# Substitutions in a nanobody directed at ribosomal protein bL21

The target was large ribosomal subunit protein bL21 from Peregrinibacteria bacterium.

Target sequence: MIEFAGLKFKEFIMYAIIEDGAHQYKIEKGEILCLESKDIEEGKKFEIKQVLLVMDDKKTEIGAPFVSYTVELKVLRHFRGDKLRIFKKKAKKRYERVQGHRQNYTEVEVLSIKASK

Starting nanobody, numbered sequentially along the chain: QVQLQESGGGLVQAGGSLRLSCAASGSISRILLEGWYRQAPGKQRELVAAIDLLDSIRYANSVKGRFTISRDNAANTVYLQMNSLKPEDTAVYYCNVDLREAGLIVQEYWGQGTQVTVSS

Predicted starting complex, target first:
Amino acid sequence: MIEFAGLKFKEFIMYAIIEDGAHQYKIEKGEILCLESKDIEEGKKFEIKQVLLVMDDKKTEIGAPFVSYTVELKVLRHFRGDKLRIFKKKAKKRYERVQGHRQNYTEVEVLSIKASK
Amino acid sequence: QVQLQESGGGLVQAGGSLRLSCAASGSISRILLEGWYRQAPGKQRELVAAIDLLDSIRYANSVKGRFTISRDNAANTVYLQMNSLKPEDTAVYYCNVDLREAGLIVQEYWGQGTQVTVSS
């Protein structure tokens, strides 16, 4: 019944939706996600400023075209999409489409989501 | 231009259910956020539920577990399933949509509202 925090009003976790290339991603601080390949050395940090919206406990900010927020990311590793074989289905059609397509990805960690000043 | 048409409101006994619909028509571009707000007499308008472009959902604490937001992209319609209704849920319910239109402009649209009345 009583949670560790003891206060239910702080259950919401701030998130952002970023745009990177043709894709949109929901991200939170500390999250690890895969983006399309970045030409950035492992361990290095970079920023994304193409932030479409930010959802916060008190407010929602929607950009026109982007909200004045900056997302800082750290490159963890680079890999290729050969792991698509792990998801192969029994349906032959789906397997054949996936097998003919290999993608390069960059795994990143979200370090911060901060208002730009 | 976008027009929002709400439907499904009405009078229901406590413990009952209603399903609100908000159909969008016109030049519907990229939807960033859509949802439902409500306003009871003498109170400020409050968020009930919202769903973003990546299907992340937020509910007000007072409706969590009882209300469900969903959408049908083919019909350009967002729904609010309201179960286990209480007299405290009595309000005018408004549909709200934020769109990214041509020229990267974001426009906010509101429905006219639909009355929900929950009797004891």

Every structure and binding outcome described here was computed rather than measured.

## 1. L32A/D52E

The starting nanobody, the first template, had no reliable pose, so its Leu32 (CDR1) and Asp52 (CDR2) had no assignable contacts. Carrying L32A/D52E, the binder was impaired in predicted binding relative to the template. It too lacked a dependable pose, leaving the result unexplained.

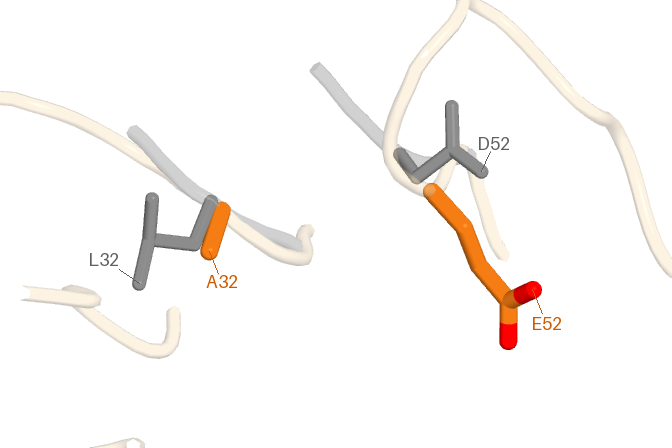
L32A/D52E, with old side chains gray and new ones orange; target residues, blue elsewhere, are too distant to be drawn. In every panel, a dashed line is a polar contact in that particular model; the text counts only contacts that most of the models share.

## 2. R58H/L104E

Binder Arg58 (CDR2) and Leu104 (CDR3) likewise had no defined partners. Under R58H/L104E, the interface was predicted to become stronger, and this design became the template. A pose emerged in which His58 rested against target Met14 and Met55, while Glu104 grazed target Pro65. Packing against the methionines may have helped, but neither substitution was tested alone.

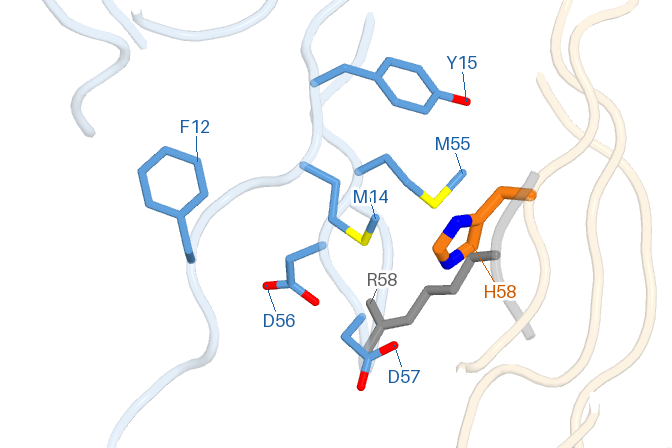
R58H with target Phe12, Met14, Tyr15, Met55, Asp56 and Asp57.

## 3. R30E/S56G

Binder Arg30 (CDR1) brushed target Gln24, and binder Ser56 (CDR2) lay against target Lys26. Given R30E/S56G, the model expected greatly diminished binding. The nanobody could no longer be placed reliably. Charge reversal, added loop flexibility or both could have been responsible.

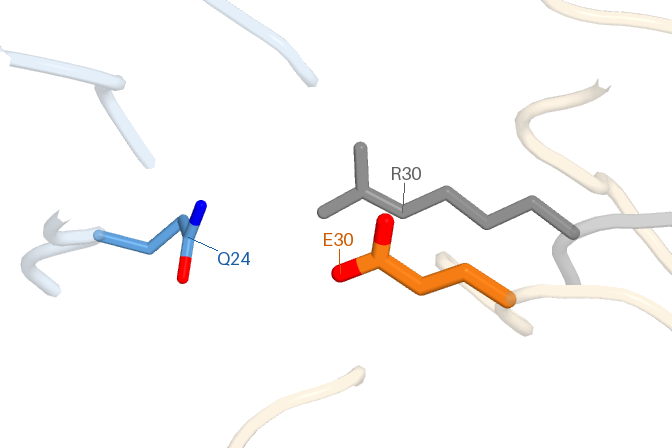
R30E with target Gln24.

## 4. R30L

This substitution changed only binder Arg30, at the edge of target Gln24. Variant R30L behaved in the prediction as a compromised binder. No dependable pose remained, suggesting that this peripheral position suited arginine better than a hydrophobic side chain.

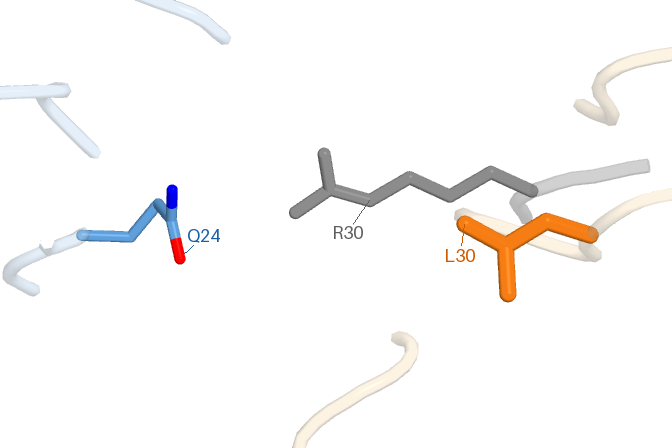
R30L beside target Gln24.

## 5. L33A

Binder Leu33 (CDR1) sat against target Thr60 and Ile62. In terms of predicted binding, the L33A variant was impaired. The pose became uncertain, probably because alanine was too short to maintain nonpolar contact with that target strand.

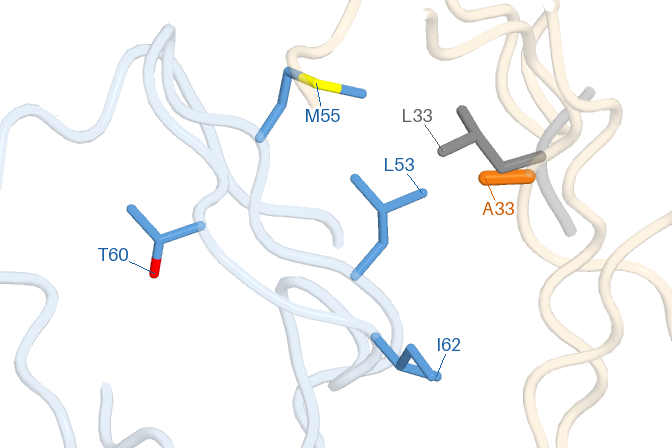
L33A with target Leu53, Met55, Thr60 and Ile62.

## 6. L32W/E104L

Binder Leu32 lightly contacted target Leu53, Ile62 and Gly63, while binder Glu104 skimmed target Pro65. Carrying L32W/E104L, the nanobody was predicted to bind far less well than the template. It had no settled placement. The bulky indole may have crowded the interface, although the return to Leu104 could also have contributed.

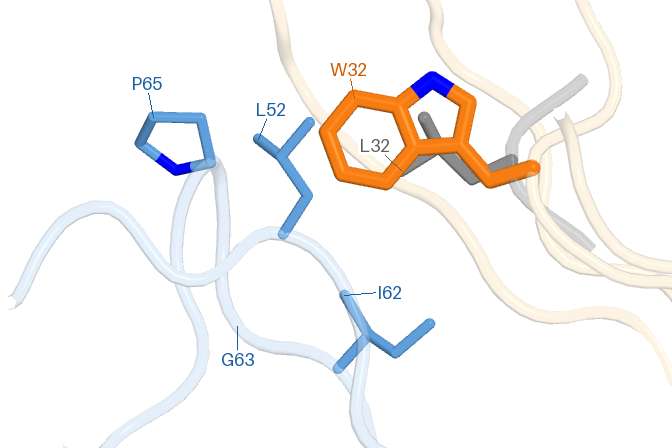
L32W with target Leu52, Ile62, Gly63 and Pro65.

## 7. D98H

Binder Asp98 (CDR3) lay against target Ile62. Under D98H, the modelled interface became much stronger, and the substitution joined R58H/L104E in the template. His98 kept the same partner, while binder Val106 lost its packing against target Gly63. A largely neutral ring probably suited the hydrophobic isoleucine better than a carboxylate, which is costly to withdraw from water.

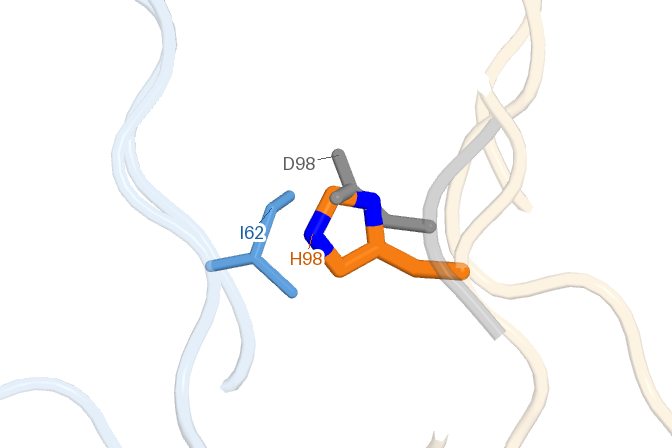
D98H with target Ile62.

## 8. R30L

In the new template, binder Arg30 had no persistent target contact. For the R30L variant, computed binding was impaired. Leu30 only grazed target Gln24, and packing was lost between binder Leu54 and target Gln24 and between binder His58 and target Met14. The cost may therefore have been indirect, through a shift of CDR2.

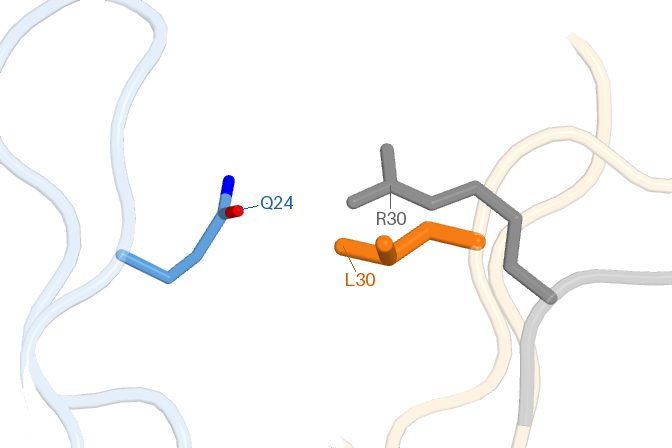
R30L near target Gln24.

## 9. S56G/H58R

Binder Ser56 contacted and hydrogen-bonded to target Lys26. Binder His58 touched target Met14, Met55 and Asp57 and hydrogen-bonded to the backbone of target Asp56 and Asp57. Variant S56G/H58R behaved computationally as an improved binder and became the template.

Gly56 made only light contact with target Tyr15, Lys26 and Met55, and binder Leu33 lost its packing against target Met55. The restored Arg58, however, lay along target Phe12, Met55, Lys58 and Lys59, with hydrogen bonds to the target backbone from Asp56 through Lys59 and to target Thr60. Arginine's reach and multiple donors plausibly suited this turn. Since the unplaced starting nanobody also had Arg58, any benefit probably depended on the other substitutions.

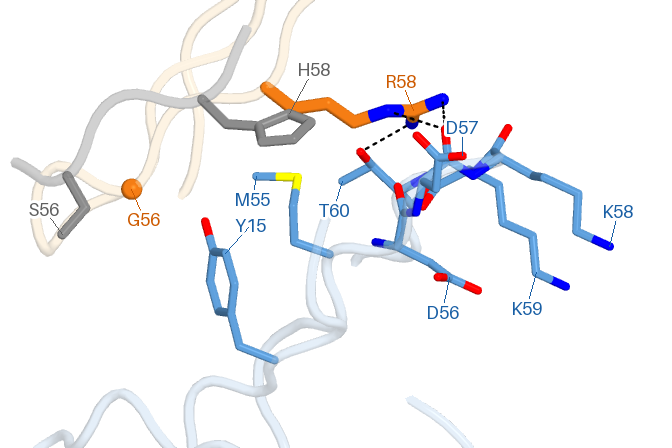
S56G/H58R with target Tyr15 and Met55 through Thr60.

## 10. L54F/E104G

Binder Leu54 (CDR2) nestled against target Ile17, Gln24, Tyr25 and Lys26, and binder Glu104 brushed target Pro65. Given L54F/E104G, the model expected diminished binding. Both new residues kept those partners. Binder Arg30 gained a hydrogen bond to target Gln24, and binder Leu32 and Val106 gained packing against target Ile62 and Pro65, respectively. These contacts did not explain the decline.

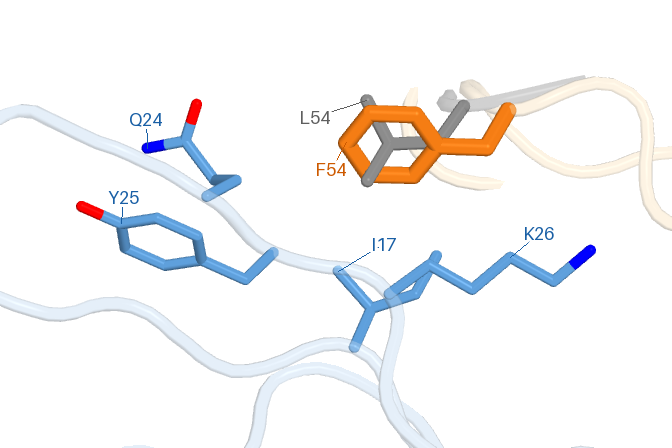
L54F with target Ile17, Gln24, Tyr25 and Lys26.

## 11. L53H/L54H

Binder Leu53 and Leu54 (CDR2) both covered target Ile17, the latter also reaching target Gln24 through Lys26. Carrying L53H/L54H, the binder was severely impaired in predicted binding relative to the template. No reliable pose was found, possibly because polar rings replaced the aliphatic cover over that isoleucine.

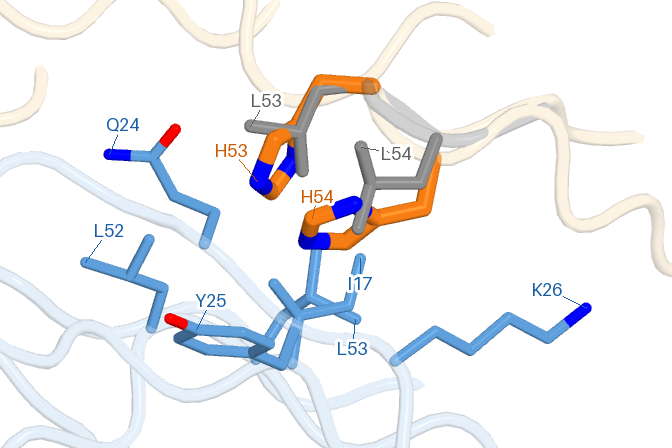
L53H/L54H with target Ile17, Gln24 through Lys26, Leu52 and Leu53.

## 12. L53V/R100Y

Binder Leu53 rested on target Ile17, and binder Arg100 (CDR3) formed a salt bridge with target Glu19. Under L53V/R100Y, the interface was predicted to become much weaker.

Val53 scarcely reached target Ile17, while Tyr100 hydrogen-bonded to target Glu19 and lay against it and target Leu52. Binder Arg30 and Leu32 gained contacts, but binder Leu54 and Val106 lost packing against target Gln24 and Ala64, respectively. The missing charge pair, the shorter aliphatic side chain or both probably outweighed the gains.

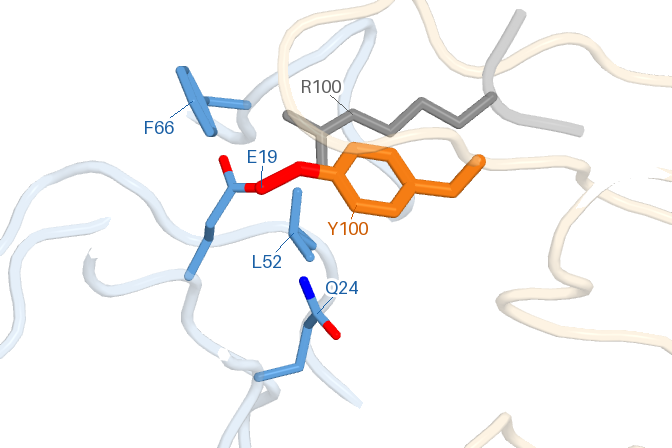
R100Y with target Glu19, Gln24, Leu52 and Phe66.

## 13. L54W/H98W

Binder Leu54 contacted target Ile17 and Gln24 through Lys26, and binder His98 contacted target Ile62. As for modelled binding, the L54W/H98W variant was greatly impaired. Its placement was uncertain, suggesting that at least one site could not accommodate tryptophan.

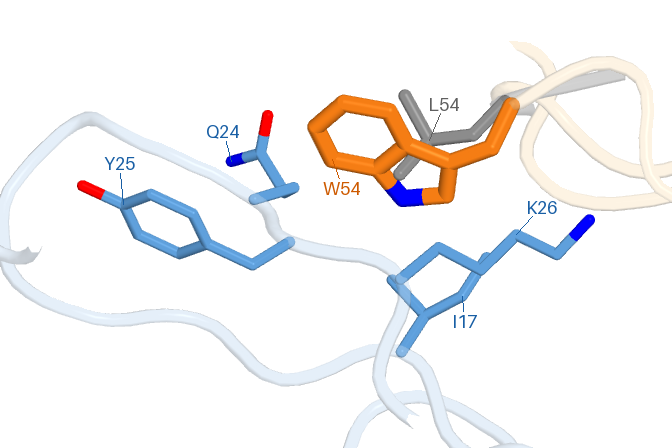
L54W with target Ile17, Gln24, Tyr25 and Lys26.

## 14. L53F/R58Y

Binder Leu53 touched target Ile17, while binder Arg58 engaged target Phe12 and Met55 through Thr60. Variant L53F/R58Y behaved in the prediction as a severely compromised binder. It had no trustworthy pose. Tyrosine probably could not reproduce arginine's hydrogen bonds, and phenylalanine may have fitted poorly.

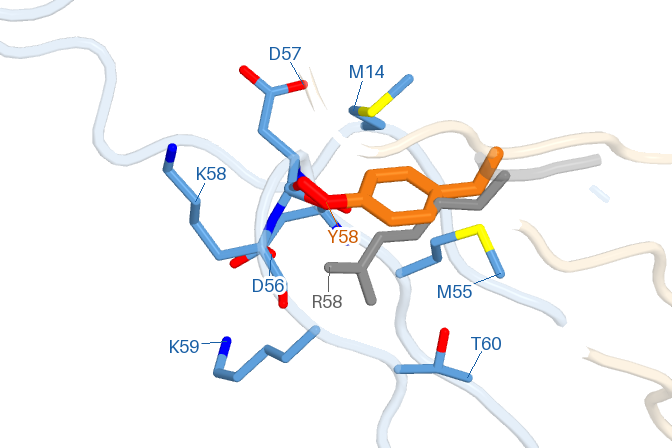
R58Y with target Met14 and Met55 through Thr60.

## 15. L33S/D52E

Binder Leu33 leaned on target Ile62. Binder Asp52 hydrogen-bonded to target Tyr15 and lay against it and target Ile17. Given L33S/D52E, the model expected sharply diminished binding. The defined pose disappeared. Serine may have removed hydrophobic contact, and the longer glutamate may have misplaced the hydrogen-bond acceptor.

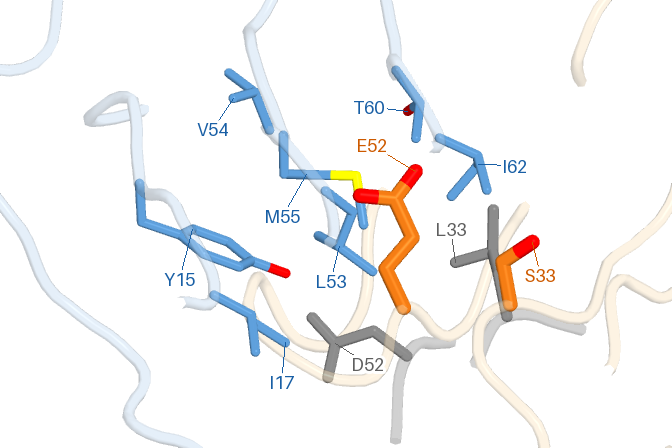
L33S/D52E with target residues including Tyr15, Ile17, Thr60 and Ile62.

## 16. L54F/V106T

Binder Leu54 covered target Ile17 and Gln24 through Lys26, and binder Val106 (CDR3) met target Ala64. Carrying L54F/V106T, the binder was impaired in predicted binding relative to the template. Phe54 kept the same partners, whereas Thr106 only skimmed target Gly63 and Pro65. Binder Arg30 and Leu32 gained contacts with target Gln24 and Leu52, respectively. Both Phe54 designs thus fared worse, hinting at a preference for leucine, although neither isolated that substitution.

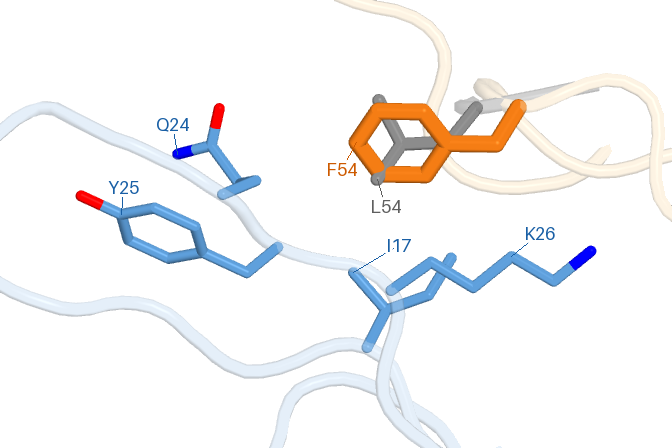
L54F beside target Ile17, Gln24, Tyr25 and Lys26.

## Final design and target preferences

Design 9 was the best overall, differing from the start by S56G/D98H/L104E. It was predicted to bind far better than the starting nanobody, with moderate confidence in its interface.

Final sequence: QVQLQESGGGLVQAGGSLRLSCAASGSISRILLEGWYRQAPGKQRELVAAIDLLDGIRYANSVKGRFTISRDNAANTVYLQMNSLKPEDTAVYYCNVHLREAGEIVQEYWGQGTQVTVSS

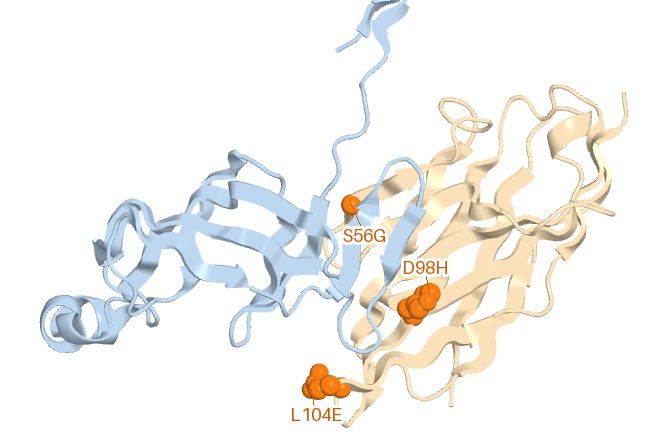
The final complex, with the target pale blue, the binder pale orange and side chains that differ from the start as orange spheres.

The predictions favored leucines at binder positions 53 and 54 over target Ile17, and at binder position 33 against target Ile62. Histidine in place of aspartate at binder position 98, also beside target Ile62, gave the only gain traced to a single substitution. Around this core, the favored binder offered a short acceptor, Asp52, to target Tyr15; a long donor, Arg58, to the turn around target Asp57; a cation, Arg100, to target Glu19; and a small nonpolar group, Val106, to target Ala64. Binder Gly56 and Glu104 were retained without separate evidence of benefit.

The predictions disfavored leucine at binder position 30 and alanine at 33. On the weaker evidence of paired substitutions, they also argued against rings at 53 and 54, tryptophan at 32 or 98, glutamate at 30 or 52, and tyrosine at 58 or 100.